# Nanobody swaps on the helical face of a GntR-family regulator

The surface covered by this nanobody lay on a GntR-family transcriptional regulator from Lactobacillaceae. It comprised two helical stretches and neighboring loops, mixing hydrophobic side chains with basic and acidic ones. All structures and outcomes described here were predicted by a model, and none was measured.

Target sequence: MTEAKYKKIEAILKQRIIDQTYPLNSLLPKEIELAAEFNTSRPTINHAIHNLVQQGFLEQCKRLGTIVKRNKITQEFTHVIQSYNQEMDDKD

Starting nanobody: QVQLQESGGGLVQAGGSLRLSCTASGRDLNLGNMGWFRQAPGKEREFVATVNLLVGFTDYADSVKGRFTISRDNAKNTVYLQMNSLKPEDTAVYYCAARRSYSSGSRDDFDYWGQGTQVTVSS

The predicted pose of the binder on its target:
């Protein structure tokens, strides 16, 4: 019916990474702070962050928190099936 | 500096409806949340409703859930509070509040406040 809340938050956080609102190698705000910003629960924030970790944009580091690891959208080879039709786009 | 202007207050009979508006103005608005608080005579100010301006998620005090609806018009830098099924205990000065994007803090931590608009619900 409606888009899950974590997907909307994921999109916003991803955009902040891409537009460097969260700079490369910087820490994201704490999950509780993001939950307060978005009027939502910590588990919802955690879900969005986990997805961005899986996509390679973020890394969760137990000592430090959540760090921005990549801030560019690039075409990547994901599986052999896709490699023969792809071009690399460098969006620096 | 951000300025908040409320409108729409007034006198209404119990069971009636009012719609409050709050418009933000100023330079570099960069607002992340807007909402409403209220203060009845002799009582502390209490949270009523809030909306996140980026994703539209809302939160409400239990006392108003189902009766009040907060909404936004980002193009006009305006939020609305639709108040239905009003009760005498809803009588208060209603304050608009706004919070900058990326500001840390709890739900109740707001940076800018309006002057307030009186809502009076007669029995």
């Amino acid at each position: 019916m409606t888009e899950a809340k974590y997907k909307k938050i994921e999109a916003i956080l991803k955009q902040r990474i891409i537009d460097q609102t969260y700079p490369l190698n910087s820490l994201l705000p704490k999950e509780i702070e993001l939950a307060a910003e978005f009027n939502t629960s910590r588990p919802t924030i955690n879900h969005a962050i986990h997805n961005l970790v899986q996509q390679g944009f973020l890394e969760q580091c137990k000592r430090l928190g959540t760090i921005v690891k990549r801030n560019k959208i690039t075409q990547e080879f994901t599986h052999v099936i896709q490699s023969y039709n792809q071009e690399m786009d460098d969006k620096d | 500096q951000v300025q908040l202007q409320e409108s729409g207050g007034g006198l209404v009979q119990a069971g009636g409806s009012l719609r409050l508006s709050c418009t933000a103005s100023g330079r570099d608005l960069n607002l992340g949340n807007m909402g409403w608080f209220r203060q009845a005579p002799g009582k502390e100010r209490e949270f009523v409703a809030t909306v996140n301006l980026l994703v539209g998620f809302t939160d409400y005090a239990d006392s108003v859930k189902g009766r009040f609806t907060i909404s936004r018009d980002n193009a006009k830098n305006t939020v609305y509070l639709q108040m239905n099924s009003l009760k005498p205990e809803d009588t208060a000065v209603y304050y608009c509040a706004a919070r900058r994007s990326y500001s840390s803090g709890s739900r109740d931590d707001f940076d800018y406040w309006g002057q307030g608009t009186q809502v009076t619900v007669s029995s």

Residues are numbered sequentially along each chain, without an antibody numbering scheme. One helical stretch of the target presented Lys5, Lys8, Ile9, Ile12 and Arg16, and the other Glu33, Ala36, Glu37 and Phe38, with Thr21 and Asn39 in loops. The starting binder met this surface through Asn33 in CDR1, Asn52, Val55 and Phe57 in CDR2, and Tyr102 in CDR3. Each mutant was made from, and compared with, the working design, meaning the best sequence up to that point.

## Asn52Gly

With Asn52Gly in place, the binder was predicted to fall far short of the working design. Asn52, in CDR2, had hydrogen-bonded to the backbone of the target's Glu37 and rested against Phe38. Glycine has no side chain for either job, which probably explains why no reliable complex emerged. The swap was dropped.

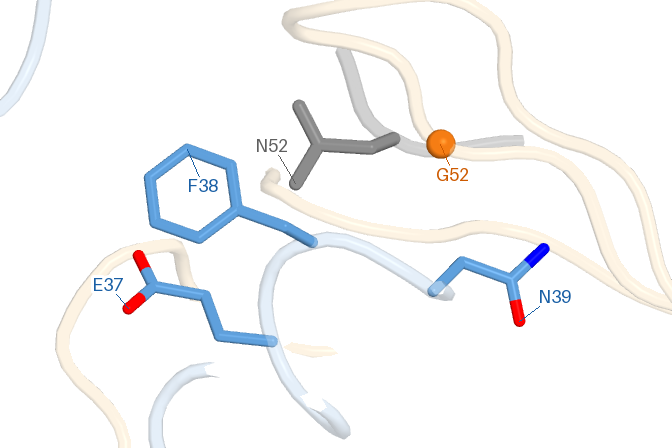
Asn52Gly near the target's Glu37, Phe38 and Asn39, with the old side chain in gray, the new in orange and target residues in blue. The close-ups each come from a single predicted structure, whose polar contacts are dashed; the text goes by what most predictions agree on, which may be fewer bonds.

## Asn33Gly

Asn33Gly seemed highly unfavorable to predicted binding and was discarded. From CDR1, the binder's Asn33 had also hydrogen-bonded to the backbone of the target's Glu37. Without that side chain the model could not place the nanobody with confidence, suggesting that the bond helped anchor it.

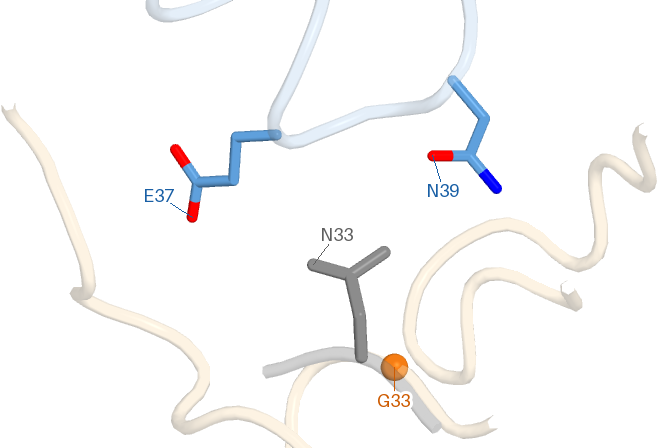
Asn33Gly beside the target's Glu37 and Asn39.

## Asn33Asp

The modelled grip of the Asn33Asp mutant loosened sharply, again leaving no dependable pose. Aspartate has nearly the shape of asparagine, but it cannot ordinarily donate a hydrogen bond to a backbone carbonyl, and it would bring negative charge toward the target's Glu37. The loss of a donor would account for both mutants at this position. Asn33 stayed.

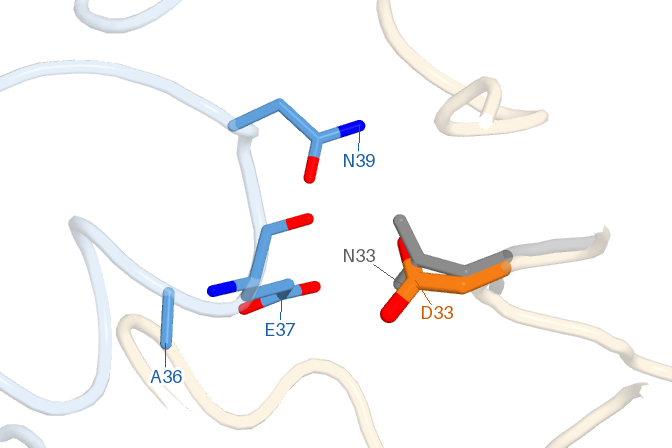
Asn33Asp superimposed on the earlier design's pose, with the target's Ala36, Glu37 and Asn39.

## Leu54Val + Phe57Met

The predicted affinity of Leu54Val + Phe57Met was far below that of the working design. In CDR2, Leu54 had only grazed the target's Ile12, Arg16 and Glu37. Phe57 had lain against Lys5, Lys8 and Ile9 and made a backbone hydrogen bond to Asn39. The mutant gave no trustworthy complex. Trading a flat ring for flexible methionine was a plausible cause, but neither swap was tested alone, and neither was kept.

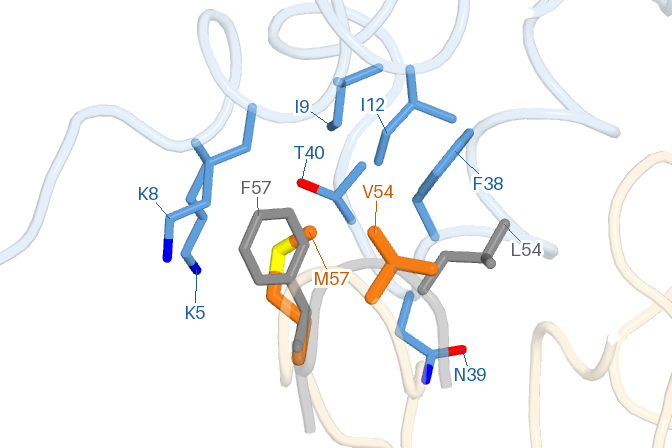
Leu54Val + Phe57Met with the target's Lys5, Lys8, Ile9, Ile12, Phe38, Asn39 and Thr40.

## Asn52Tyr

The calculation for Asn52Tyr suggested much poorer binding, with no settled placement on the target. Tyrosine was probably too bulky to reproduce the asparagine's hydrogen bond to the Glu37 backbone and its fit against Phe38. Together with the glycine result, this pointed to a site that needed a compact polar side chain, and the binder kept Asn52.

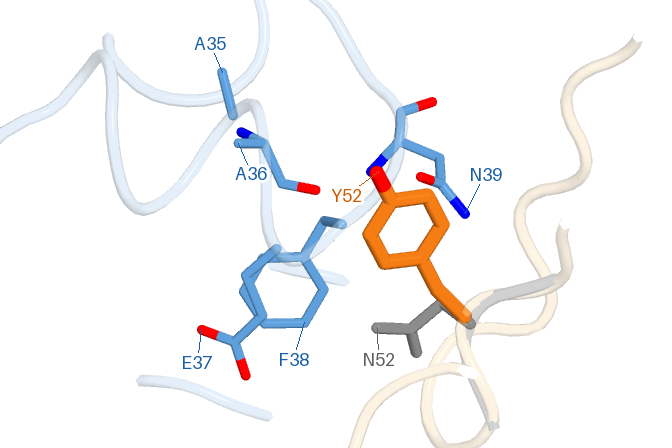
Asn52Tyr superimposed on the earlier design's pose, with target residues Ala35 through Asn39.

## Leu54Glu

Carrying Leu54Glu, the nanobody was predicted to outbind the working design. Where leucine had merely brushed the target, glutamate formed a salt bridge with Arg16 and settled against Ile12. Its side chain offers both a short hydrocarbon stem and a charged tip, which suits a hydrophobic residue next to a basic one. It also came close to the like charge of the target's Glu37, a cost the gains apparently outweighed. This mutant became the working design.

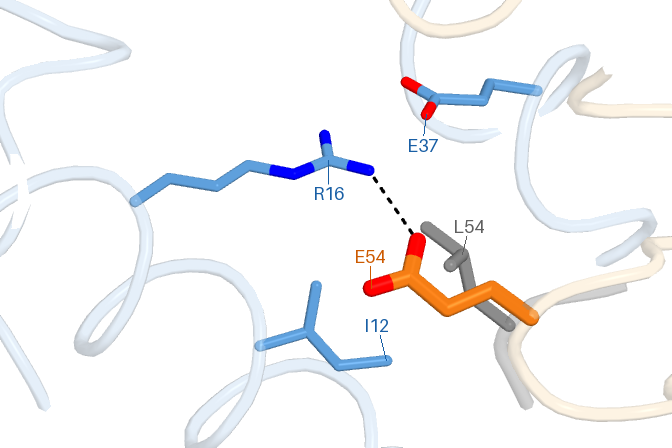
Leu54Glu among the target's Ile12, Arg16 and Glu37.

## Asp59Asn

Asp59Asn appeared unfavorable to predicted binding. Asp59, in CDR2, had rested against the target's Asn39. The new asparagine kept that contact and added hydrogen bonds to the residue and its backbone. The binder's Thr50 also bonded to Asn39, and its Asn33 to the backbone of Ala36, while Glu54 lost its close approach to Glu37.

However, the binder's Val55 lost contact with the target's Ile12, and Phe57 lost a contact with Phe38 that was present in the working design. The added polar bonds may not have repaid this loss of hydrophobic packing. The swap was left behind.

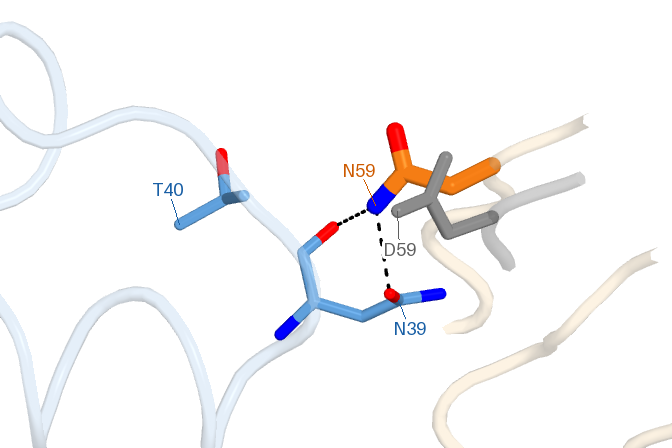
Asp59Asn beside the target's Asn39 and Thr40.

## Phe57Trp + Asp59Trp

The computed hold of Phe57Trp + Asp59Trp on the target weakened greatly. Phe57 had covered the target's Lys5, Lys8, Ile9 and Phe38, with Asp59 next to Asn39, but the double mutant could not be placed reliably. Two large rings so close together might have crowded the interface, although this result alone could not assign the loss to either. The pair was set aside.

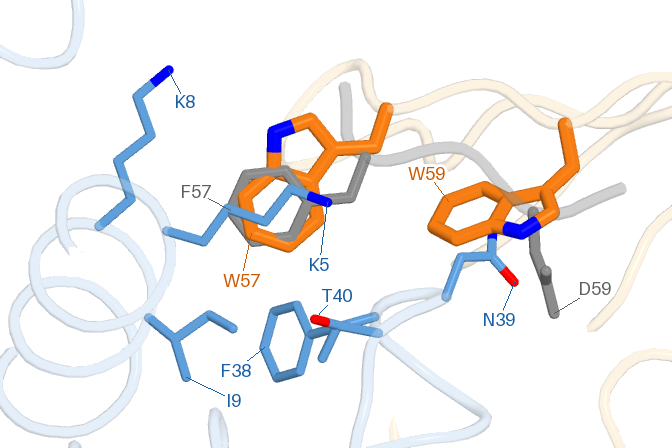
Phe57Trp + Asp59Trp with the target's Lys5, Lys8, Ile9, Phe38, Asn39 and Thr40.

## Val51Asp

The Val51Asp mutant had a much lower expected affinity than the working design and no convincing pose. Val51 had made only glancing contact with the target's Asn39, too little to explain the result. This residue at the base of CDR2 usually points into the nanobody core, so a buried charge may have unsettled the loop. Valine was retained.

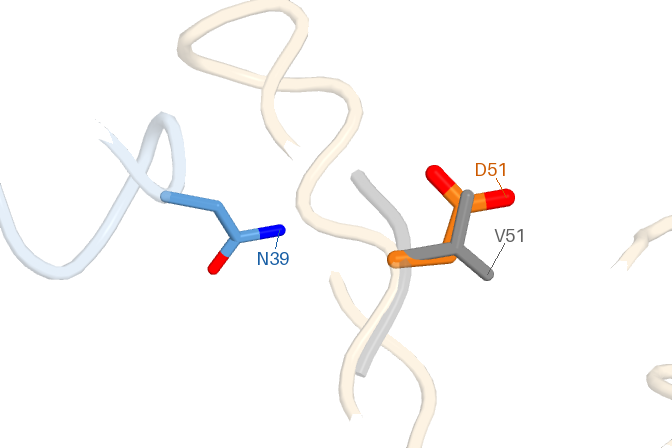
Val51Asp superimposed on the earlier design's pose, near the target's Asn39.

## Gly105Thr + Ser106Arg

Modelling Gly105Thr + Ser106Arg suggested poorer binding. In CDR3, Gly105 had skimmed the target's Glu33 and Ala36, and Ser106 had skimmed Ala36. Threonine made firmer contact with Glu33, whereas arginine found no lasting partner despite the acidic residues on that helix. These contacts did not clearly explain the decline, and the pair was not adopted.

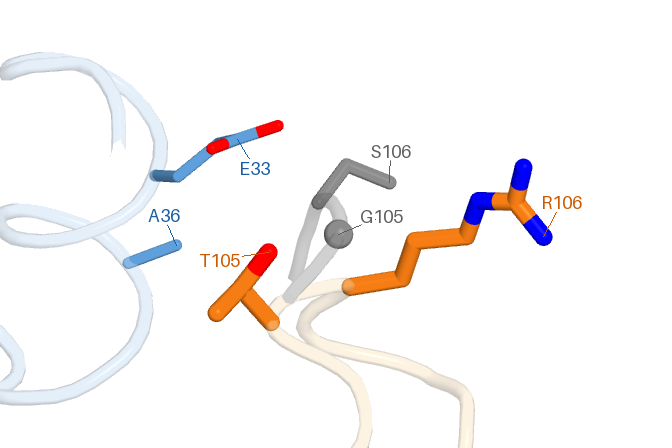
Gly105Thr + Ser106Arg near the target's Glu33 and Ala36.

## Asp59Glu + Ser106Asn

With Asp59Glu + Ser106Asn, the binder was expected to underperform the working design. Glutamate preserved the charge at position 59 but kept only a faint contact with the target's Asn39, although the binder's Phe57 now leaned on that residue. Asn106 lost serine's light touch on Ala36. The longer acid may have fitted less well, but either swap could have been responsible, and both were dropped.

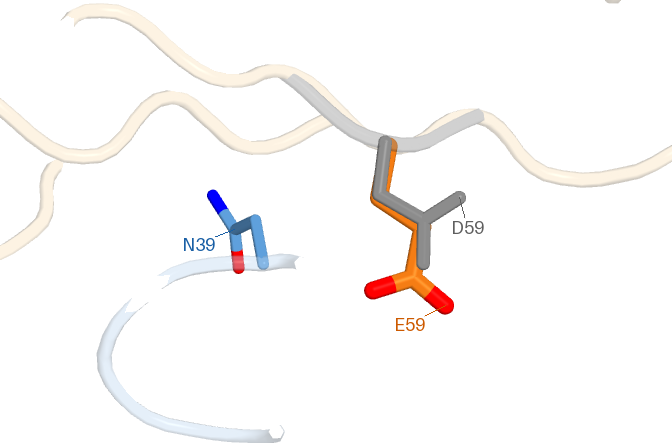
Asp59Glu beside the target's Asn39.

## Phe57Trp

On its own, Phe57Trp seemed favorable to predicted binding. Tryptophan preserved the contacts with the target's Lys5, Lys8, Ile9 and Phe38, along with the backbone hydrogen bond to Asn39, and reached Thr40 as well. The binder's Val55 lost its contact with Ile12. The broader ring probably covered the hydrophobic patch and lysine stems more fully.

The swap joined Glu54 in the working design. It also implicated Asp59Trp, alone or by crowding Trp57, in the earlier double mutant's decline.

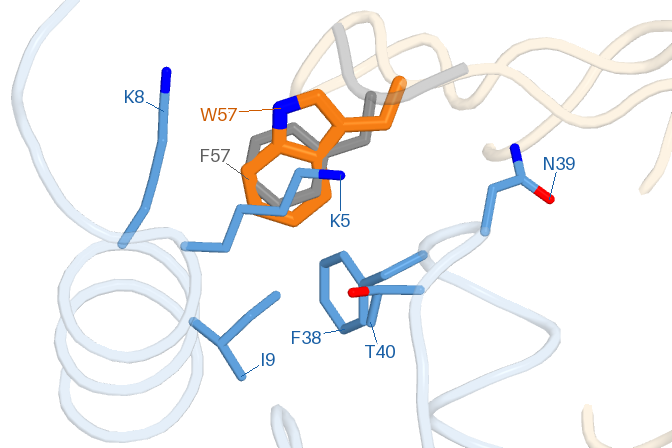
Phe57Trp with the target's Lys5, Lys8, Ile9, Phe38, Asn39 and Thr40.

## Ser104Ala + Gly105Thr

The predicted grip of the Ser104Ala + Gly105Thr mutant tightened. In CDR3, Ser104 had only brushed the target's Glu33, whereas alanine sat against Glu37, perhaps because a methyl group suits the hydrocarbon part of that side chain. Thr105 touched Glu33 lightly and lacked glycine's faint contact with Ala36. Threonine might also have stiffened the loop, but it had appeared in a weaker pair too, and neither swap was isolated. Both were carried forward.

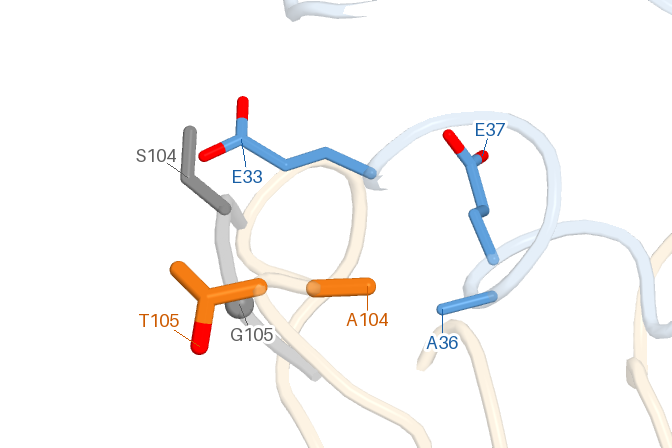
Ser104Ala + Gly105Thr near the target's Glu33, Ala36 and Glu37.

## Tyr102Asn

The modelled affinity of Tyr102Asn was lower than that of the working design. The CDR3 tyrosine had lain against the target's Arg16 and Thr21, and the shorter asparagine reached only Thr21. An aromatic face stacks well with arginine, so losing that contact was the likely cost. Tyr102 remained.

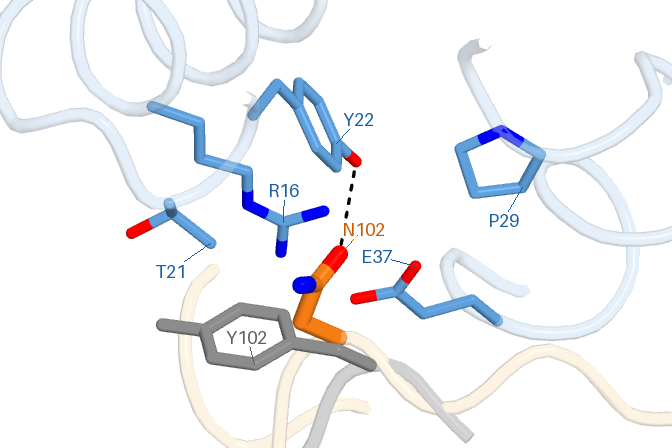
Tyr102Asn with the target's Arg16, Thr21, Tyr22, Pro29 and Glu37.

## Asp59Ser

The prediction for Asp59Ser indicated far poorer binding, and the model did not settle on a complex. Serine removed both the charge and some of the reach of the aspartate that had met the target's Asn39. That modest contact hardly accounted for so large a fall. The swap was rejected.

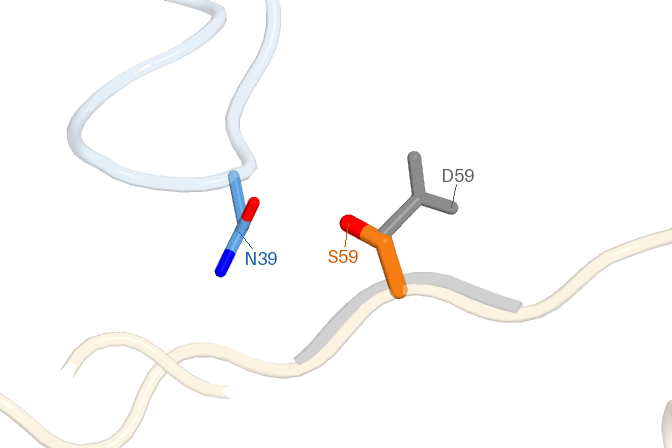
Asp59Ser superimposed on the earlier design's pose, beside the target's Asn39.

## Asp59Lys

With Asp59Lys in place, the binder was predicted to trail the working design by a wide margin. Lysine still lay against the target's Asn39. The binder's Trp57 regained contact with Thr40, which had lapsed in the working design, while Ala104 lost Glu37. These small shifts did not explain the size of the drop. Every replacement tried at position 59 changed its charge or length, so a short acid may have been what suited it. Asp59 was kept.

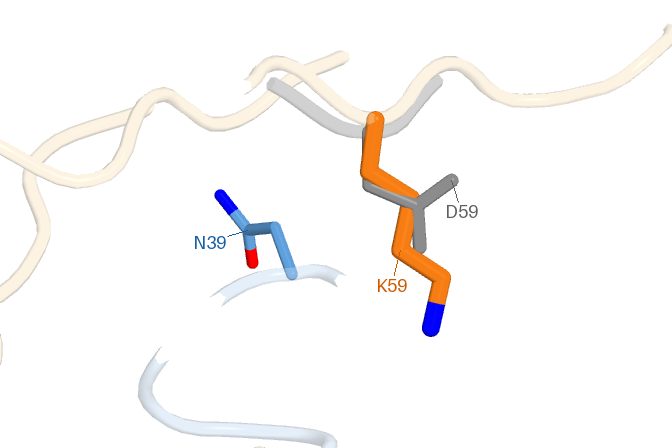
Asp59Lys beside the target's Asn39.

## The final design

The best design overall carried Leu54Glu + Phe57Trp + Ser104Ala + Gly105Thr. It was predicted to bind far better than the starting nanobody, and its interface was modelled with confidence.

Final nanobody: QVQLQESGGGLVQAGGSLRLSCTASGRDLNLGNMGWFRQAPGKEREFVATVNLEVGWTDYADSVKGRFTISRDNAKNTVYLQMNSLKPEDTAVYYCAARRSYSATSRDDFDYWGQGTQVTVSS

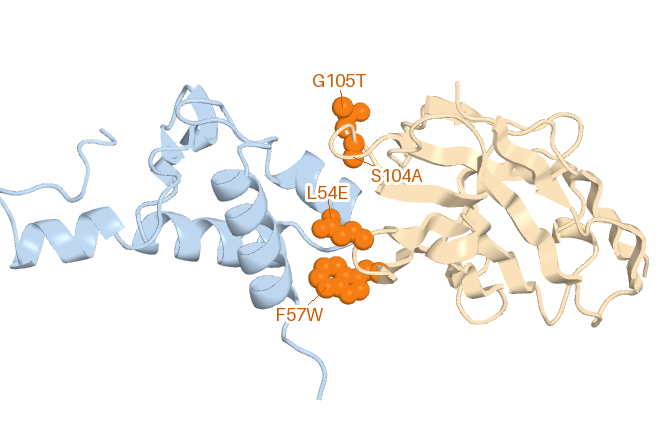
The whole final complex, with the target in pale blue, the binder in pale orange and side chains that differ from the start as orange spheres.

## What this target wants from a binder

The predictions favored compact hydrogen-bonding side chains, the binder's Asn33 and Asn52, aimed at the backbone of the target's Glu37. They favored a broad aromatic ring at position 57 over the target's Lys5, Lys8, Ile9 and Phe38, with Val55 alongside against Lys8 and Phe38. The target's Arg16 was best served by a salt bridge from Glu54 and by the ring of Tyr102. Aspartate was preferred at position 59, beside the target's Asn39, and Ala104 and Thr105 were supported as a pair along the acidic helix.

The predictions argued against replacing either anchoring asparagine or Asp59, putting an acid at position 51, or shrinking Tyr102. Both pairs that altered Ser106 also fared worse, though that position was never tested alone. Extra hydrogen bonds did not guarantee better predicted binding, and the favored mutants left the polar anchors intact while adding a salt bridge or nonpolar contact around them.